A phenylalanine projecting from a loop marks the site on Stage II sporulation protein AA, the anti-sigma F factor antagonist of Bacillaceae, where an antibody Fv is modelled to bind. Every structure and every judgment of binding below is a computed prediction rather than a measurement.

Target sequence: MTFNVVDNSRERDEVIIVISGELDIFTIGEVMNKIDELTVRTCILDFSGVTFIDSSGIGFVLRKIMDWQEEGRSLTFINLQPAVHEVMEEMGAFLILEEVLK

Starting antibody: VH: QVQLKQSGPGLVQPSQSLSITCTVSGFSDMNYAFHWVRQSPGKGLEWLGVITPGGSTYYNTPFTSRLSINKDNSKSQVFFKMNSLQSNDTAIYYCARATKYEVGILEYWGQGTLVTVSA VL: DILLTQSPVILSVSPGERVSFSCRASQSVENYLHWYQQRTNGSPRLLIKYASTLESGIPSRFSGSGSGTDFTLSINSVESEDIADYYCQQTYYGTITFGAGTKLELK

Predicted complex (target, then binder):
Amino acid sequence: MTFNVVDNSRERDEVIIVISGELDIFTIGEVMNKIDELTVRTCILDFSGVTFIDSSGIGFVLRKIMDWQEEGRSLTFINLQPAVHEVMEEMGAFLILEEVLK
Amino acid sequence: QVQLKQSGPGLVQPSQSLSITCTVSGFSDMNYAFHWVRQSPGKGLEWLGVITPGGSTYYNTPFTSRLSINKDNSKSQVFFKMNSLQSNDTAIYYCARATKYEVGILEYWGQGTLVTVSA
Amino acid sequence: DILLTQSPVILSVSPGERVSFSCRASQSVENYLHWYQQRTNGSPRLLIKYASTLESGIPSRFSGSGSGTDFTLSINSVESEDIADYYCQQTYYGTITFGAGTKLELK
């Protein structure tokens, strides 16, 4: 798992984290630590390179989205591959997100 | 009905290598994480490493220099190789398959392979 | 690494008694704490996931509770087939570790 940061903090108060590889208990910590370093209002996780995600990976992302919303900040993800979308749907992640992001 | 069958017990001389094959049968494909865990009287259950569904490997820090995990999806086999064995590597070695949705929770276990490193 | 401390080392009980196993983590693992049973000469068997979720096929006399650092496995009425070693495992991101185990035996 690797990630690349697109820093638009001065222009748009925004950071994009482009992630590649597998998101699970062995890899998710590096991403969570990077998100925790941010002071911007908006962060977008670009999942275009994410080939696999497990229940722990989903859980940590959803928890962080909720934490950011409670702080008045926006954390979202985009560009899910079909296999990852299927796992997230089976885990009920989209139902949780729908409730959180009203 | 998922079964993990490990190759038989081994007697290993000091400094030699250990190889174990774990064969998966039943209604399982190979799109799961497979782990190796050993058990000894001195250290109990000790996690050694994993091969993920995508083929990435992660090893417990003490073993990174001498452990190799591979798989052959077409043969439904997972391979464990550890080099430079010493007497304190005497243990029962297990392969285990994770659950479908959590790479770290070990749902099915092999029967174990007793490995004795001569003094 | 996150250290898991299981206590006591040995539990001695009579059949039908309630028993509880303790697992303490050196730092919070949230609910990423799982329980395994190992009978003599057997392989570990998954009992409980995520502190409290019973694995399919495990008898309802087993239950788990806790979060953060303090966790409990309980058997509400011990049967002779429950004589085994019991291990906790954490999967909080970064590493996987096991407790040293608690042995359940009959008086």
């Amino acid at each position: 798992m690797t990630f690349n940061v697109v820093d638009n903090s001065r222009e748009r108060d925004e950071v994009i984290i482009v992630i590649s590889g597998e998101l699970d208990i062995f890899t998710i910590g590096e991403v969570m630590n990077k998100i925790d370093e941010l002071t911007v209002r908006t962060c977008i996780l670009d999942f275009s390179g994410v080939t696999f995600i497990d229940s722990s990976g989903i859980g940590f992302v959803l928890r962080k989205i909720m934490d950011w919303q409670e702080e008045g900040r926006s954390l979202t993800f985009i560009n899910l591959q079909p296999a990852v979308h299927e796992v997230m749907e089976e885990m009920g992640a989209f139902l949780i997100l729908e409730e959180v992001l009203k | 009905q998922v079964q993990l069958k490990q190759s038989g017990p081994g007697l290993v001389q000091p400094s030699q290598s250990l190889s174990i094959t774990c064969t998966v049968s039943g209604f399982s494909d190979m799109n799961y994480a497979f782990h190796w865990v050993r058990q000894s009287p001195g250290k109990g259950l000790e996690w050694l490493g994993v091969i993920t569904p995508g083929g990435s490997t992660y090893y417990n820090t003490p073993f990174t220099s001498r452990l190799s995990i591979n798989k052959d999806n077409s043969k439904s086999q997972v391979f464990f190789k550890m080099n430079s064995l010493q007497s304190n590597d005497t243990a029962i070695y297990y392969c285990a398959r994770a659950t479908k949705y959590e790479v770290g929770i070990l749902e099915y276990w092999g029967q174990g392979t007793l490995v004795t490193v001569s003094a | 690494d996150i250290l898991l401390t299981q206590s006591p080392v040995i539990l001695s009980v009579s059949p039908g008694e309630r028993v509880s196993f303790s697992c303490r983590a050196s730092q919070s693992v949230e609910n990423y704490l799982h329980w395994y049973q190992q009978r003599t000469n057997g392989s570990p068997r998954l009992l409980i996931k995520y502190a409290s979720t019973l694995e399919s096929g495990i008898p309802s006399r087993f239950s788990g509770s806790g979060s953060g650092t303090d966790f409990t496995l309980s058997i509400n009425s011990v049967e002779s087939e429950d004589i085994a070693d019991y291990y906790c495992q954490q999967t909080y991101y970064g590493t996987i570790t096991f407790g040293a185990g608690t042995k359940l035996e009959l008086k």

Antibody residues carry the prefix HC (heavy chain) or LC (light chain) and are numbered sequentially along each chain, without a standard antibody scheme. Residues with no prefix belong to the target.

In the starting model, that phenylalanine, F26, lies among HC H35, HC W47, HC V50, HC Y58 and LC I96. Its neighbor I25 rests against the third light-chain loop, CDR-L3. Nearby are the acidic loop residues E22, D24 and D54, the ring of F52, and a helix bearing S55, S56, F60 and R63. Each variant is made from, and compared with, the best design so far, called the parent sequence.

## Variant 1: HC Y58R, HC V103I and LC Y92K

Together, HC Y58R, HC V103I and LC Y92K are predicted to impair binding severely. In the parent sequence, HC Y58 lies against F26, LC Y92 against F60, and HC V103 among D24, F26, F52 and D54. The variant cannot be placed reliably on the target. Exchanging aromatic rings for flexible cations may spoil the packing on the phenylalanines, although no single substitution can be blamed.

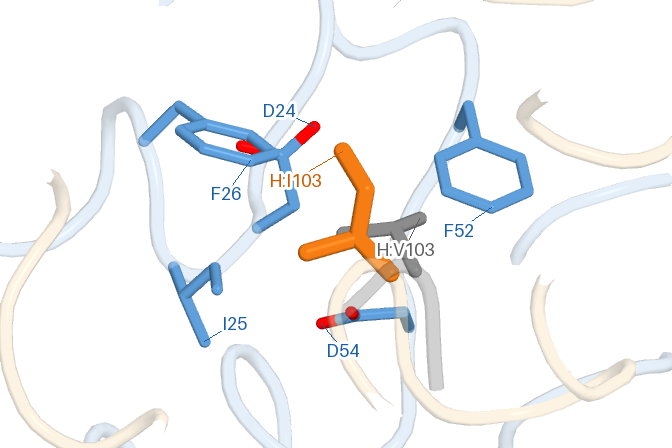
HC V103I, overlaid on the parent pose near D24, I25, F26, F52 and D54, with the old side chain gray, the new one orange and target residues blue. These views use one predicted model apiece and draw its polar contacts as dashes; the description keeps to bonds found in a majority of the models.

## Variant 2: HC V103R

With HC V103R, in CDR-H3, the modelled interface improves greatly. Arginine keeps valine's backbone hydrogen bond to D54 and its packing on D24 and F52, gives up F26, and adds salt bridges to E22 and D24. HC Y101 also gains a backbone hydrogen bond to S55.

There are losses in CDR-H2, where HC T52 and HC G54 stop bonding to E22 and HC P53 leaves F52. A long cation reaching into the acidic patch apparently outweighs them. This variant becomes the parent sequence.

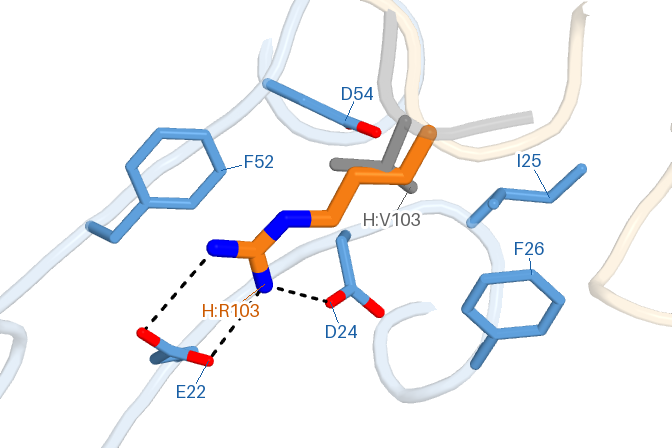
HC V103R beside E22, D24, I25, F26, F52 and D54.

## Variant 3: LC G94L

LC G94L makes the antibody much less likely to bind, by the model. The glycine, in CDR-L3, forms a backbone-to-backbone hydrogen bond with I25, and with leucine no dependable complex emerges. Where the main chains approach so closely, there is probably too little room for a large, branched side chain.

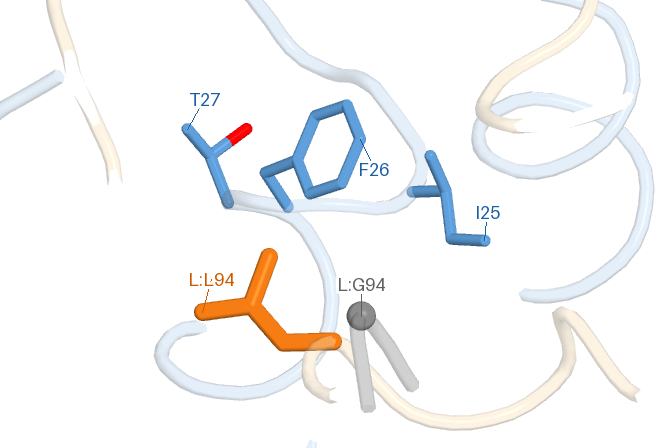
LC G94L, overlaid on the parent pose near I25, F26 and T27.

## Variant 4: LC G94S

At the same position, LC G94S is computed to be favorable. Serine packs against F26, while the backbone bond to I25 disappears. LC Y32 also loses contact with F60, and LC Y93 with G29 and M32. A small side chain may help enclose F26 without crowding it, though the contacts alone do not show why this trade pays. The serine is carried forward.

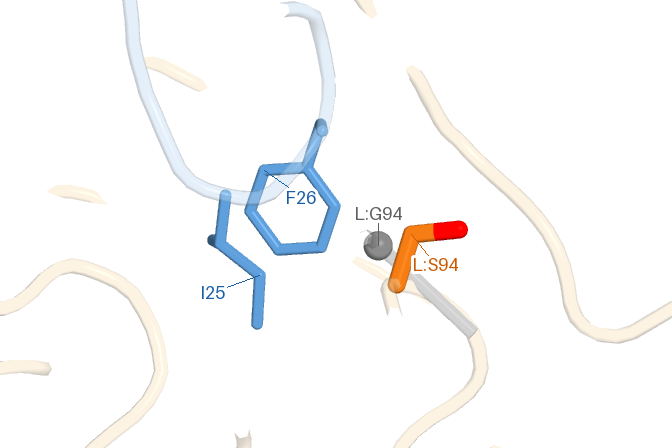
LC G94S with I25 and F26.

## Variant 5: HC E102A

The modelled interface deteriorates sharply with HC E102A. In the parent sequence, this CDR-H3 glutamate touches S55 and hydrogen bonds to it. Alanine has no side-chain group to make that bond, and the variant's placement becomes uncertain. The lost bond could matter in this sequence, but so could a change in loop shape or charge balance.

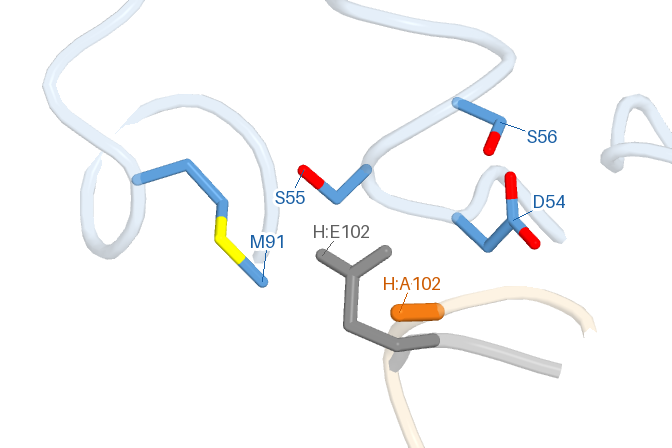
HC E102A, overlaid on the parent pose near D54, S55, S56 and M91.

## Variant 6: HC R103V

The reversion HC R103V is predicted to impair binding greatly. Valine regains contact with F26 and keeps the backbone bond to D54, but the salt bridges to E22 and D24 vanish. The antibody shifts on the target, and HC Y101 comes away from F52. This supports the inference that reaching the acidic patch is worth more here than extra nonpolar contact.

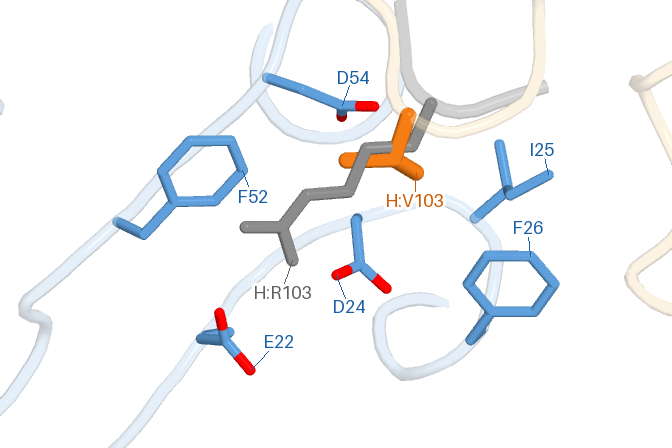
HC R103V among E22, D24, I25, F26, F52 and D54.

## Variant 7: HC E102R

Reversing a charge with HC E102R is computed to be strongly unfavorable. The glutamate that bonds to S55 is gone, and the model offers no trustworthy arrangement in its place. Although D54 is close, a nearby acid does not guarantee a home for arginine, which may be too bulky at this point in the loop.

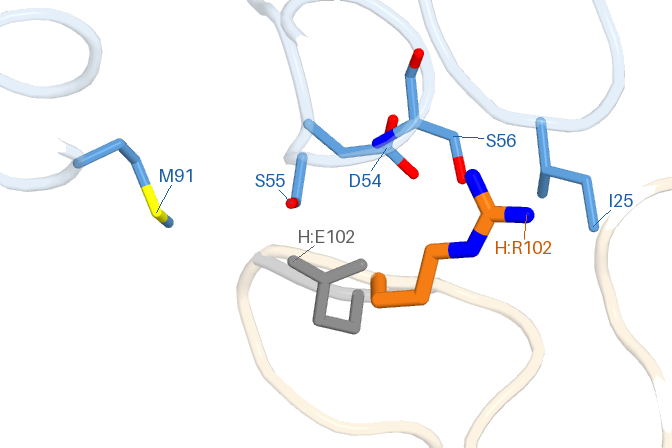
HC E102R, overlaid on the parent pose near I25, D54, S55, S56 and M91.

## Variant 8: HC V50I

With HC V50I, in CDR-H2, the antibody is far less likely to bind, by the model. Both valine and isoleucine pack against F26, yet HC Y101 loses its contact with F52. The contacts do not readily explain so large an effect. One possibility is that the pocket around F26 is already snug, so that an extra carbon disturbs the fit elsewhere.

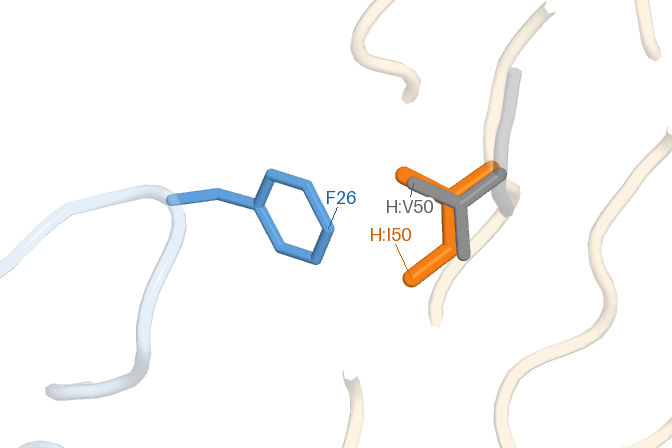
HC V50I next to F26.

## Variant 9: HC R103Y, LC E30D and LC Y32E

When HC R103Y, LC E30D and LC Y32E are combined, the modelled interface deteriorates badly. In the parent sequence, HC R103 pairs with E22 and D24, while in CDR-L1, LC E30 forms a salt bridge with R63 and LC Y32 rests on S56. The variant has no well-defined position. Losing the arginine's charge is a plausible cause, but its effect cannot be separated from the light-chain substitutions.

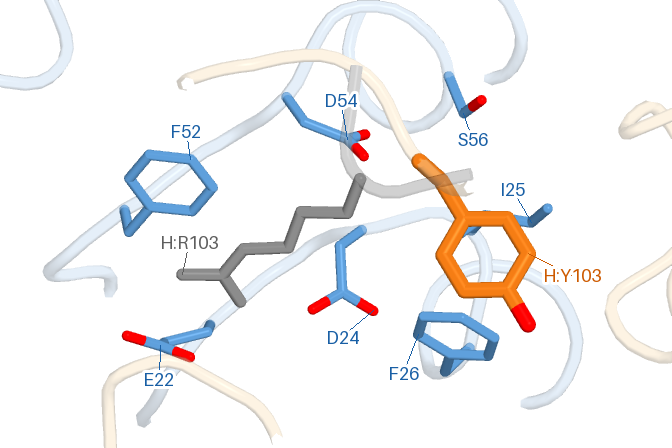
HC R103Y, overlaid on the parent pose near E22, D24, F26, F52 and D54.

## Variant 10: HC G104D, LC Y32S and LC Y50S

The combination of HC G104D, LC Y32S and LC Y50S is computed to be highly unfavorable. Beforehand, HC G104 just grazes I25, LC Y32 lies on S56, and LC Y50 in CDR-L2 brushes S55. Afterward, the complex is too uncertain to interpret. A carboxylate near the nonpolar I25 could be costly, as could stripping aromatic rings from beside the helix.

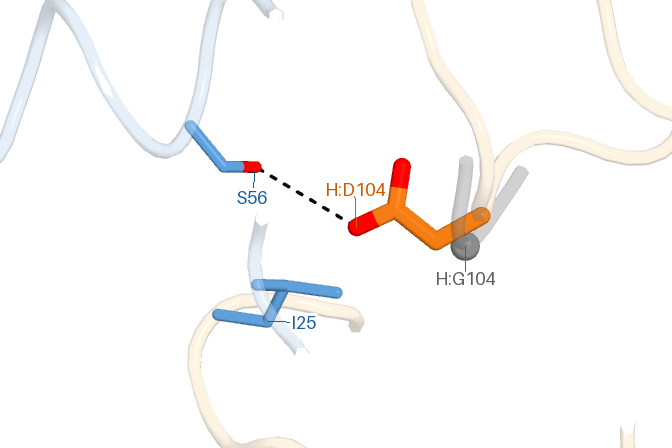
HC G104D with I25 and S56.

## Variant 11: HC R103K

HC R103K is predicted to impair binding by a wide margin. Lysine reproduces arginine's salt bridges to E22 and D24, its packing on D24 and F52, and its backbone bond to D54. The visible loss is the contact between HC Y101 and F52, which leaves the size of the effect largely unexplained. Arginine's flat guanidinium group may span the acids with better geometry than lysine's compact amine, so positive charge alone seems insufficient.

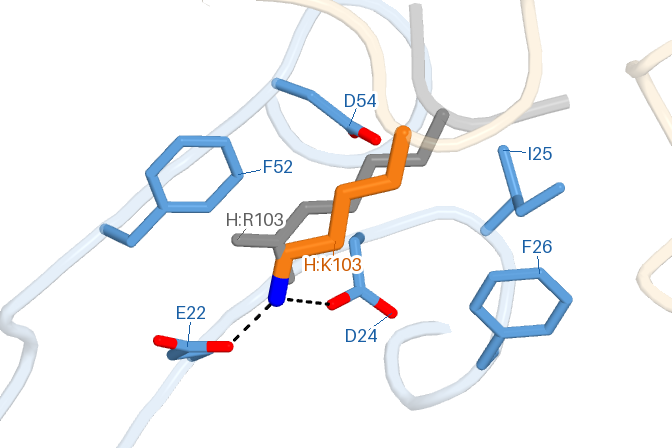
HC R103K beside E22, D24, I25, F26, F52 and D54.

## Variant 12: LC E30R

By the model, LC E30R leaves the antibody much less likely to bind. The glutamate packs against R63 and forms a salt bridge with it, whereas the arginine pairs with E22 and D24, in another part of the site. This implies a different binding orientation, perhaps because the new cation is repelled by R63 and competes for the partners of HC R103.

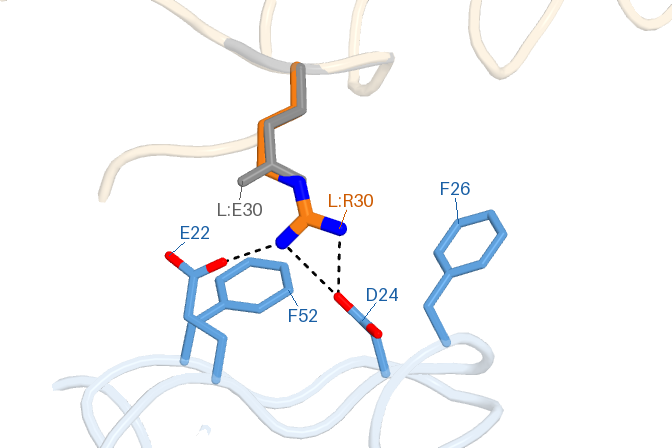
LC E30R near E22, D24, F26 and F52, with the parent antibody overlaid on the variant's pose.

## Variant 13: HC Y58H, HC E102A and LC E30D

With HC Y58H, HC E102A and LC E30D together, the modelled interface improves. Histidine preserves tyrosine's packing on F26. Alanine gives up the hydrogen bond to S55 and only skims D54 and S55, while the shorter aspartate loses the salt bridge and scarcely reaches R63.

These thinner contacts do not account for the gain. Removing a carboxylate near D54 might ease repulsion, but HC E102A alone is strongly unfavorable in the model, so its effect appears to depend on the accompanying substitutions. All three pass into the parent sequence.

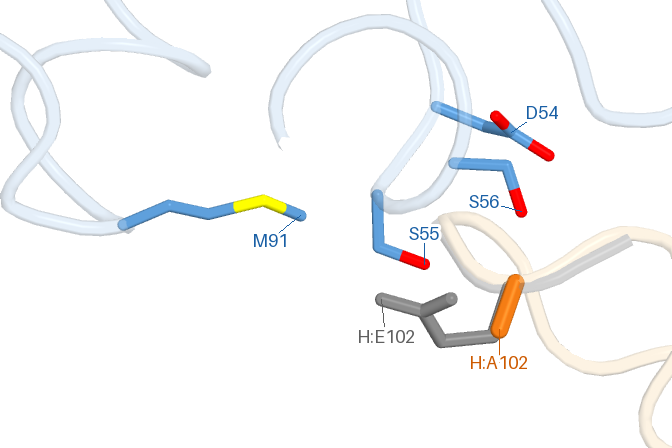
HC E102A with D54, S55, S56 and M91.

## Variant 14: HC A102D

HC A102D is computed to be unfavorable. Where alanine makes only glancing contact, aspartate hydrogen bonds to S55, but the bond that LC Y50 makes to S55 in the parent sequence is lost. The variant thus swaps one bond for another while placing negative charge near D54, which may explain the net cost.

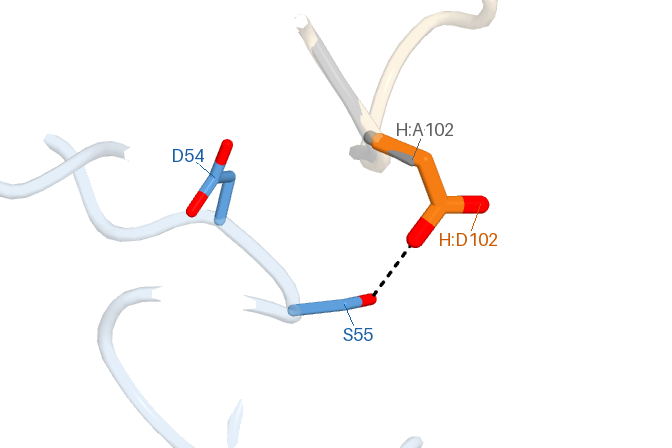
HC A102D next to D54 and S55.

## Variant 15: HC V50P, HC A102R and HC G104P

Introducing HC V50P, HC A102R and HC G104P is predicted to impair binding severely. In the parent sequence, HC V50 lines the pocket for F26, HC A102 lightly touches D54 and S55, and HC G104 grazes I25. No reliable placement is found for the variant. The prolines may distort their loops, and arginine is again a possible misfit at HC position 102, but the individual effects are unresolved.

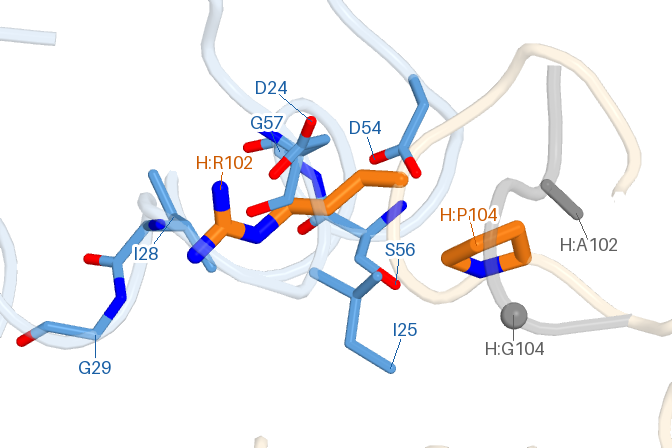
HC A102R and HC G104P, overlaid on the parent pose near D24, I25, I28, D54 and S56.

## The resulting design

Variant 13 is the best design overall and, by the model, is far more likely to bind than the starting antibody. It carries HC Y58H, HC E102A, HC V103R, LC E30D and LC G94S.

Final sequence: VH: QVQLKQSGPGLVQPSQSLSITCTVSGFSDMNYAFHWVRQSPGKGLEWLGVITPGGSTHYNTPFTSRLSINKDNSKSQVFFKMNSLQSNDTAIYYCARATKYARGILEYWGQGTLVTVSA VL: DILLTQSPVILSVSPGERVSFSCRASQSVDNYLHWYQQRTNGSPRLLIKYASTLESGIPSRFSGSGSGTDFTLSINSVESEDIADYYCQQTYYSTITFGAGTKLELK

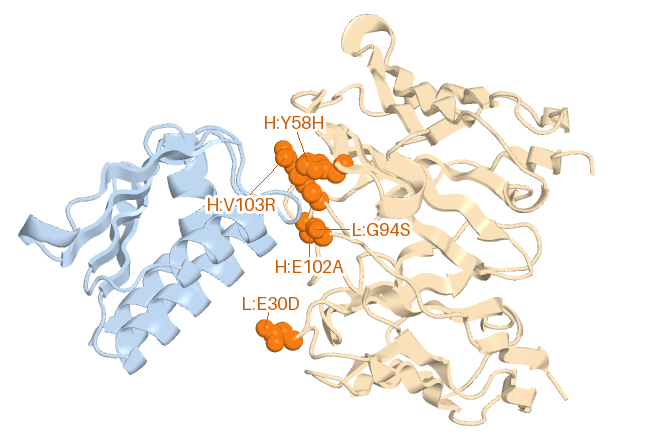
The whole final complex, with the target pale blue, the antibody pale orange and the side chains that differ from the start as orange spheres.

The predictions favor, most clearly, arginine at HC position 103, where it pairs with E22 and D24, packs on F52 and bonds through its backbone to D54. They also favor a close enclosure of F26 by the rings of HC H35, HC W47 and HC H58, the aliphatic HC V50 and LC I96, and the small LC S94. LC T91 and LC I96 cover I25.

Tyrosines supply much of the remaining modelled interface. HC Y101 lies against F52, V87 and M91 and makes backbone hydrogen bonds with S55, LC Y50 bonds to S55, LC Y32 rests on S56, and LC Y92 meets F60.

The predictions argue against valine or lysine at HC position 103, extra bulk at HC position 50, leucine at LC position 94, and arginine at HC position 102. LC position 30, near R63, fares better with an acid than with arginine. At HC position 102, alanine is preferred to aspartate, but it is favored over the original glutamate only as part of the combination with HC Y58H and LC E30D.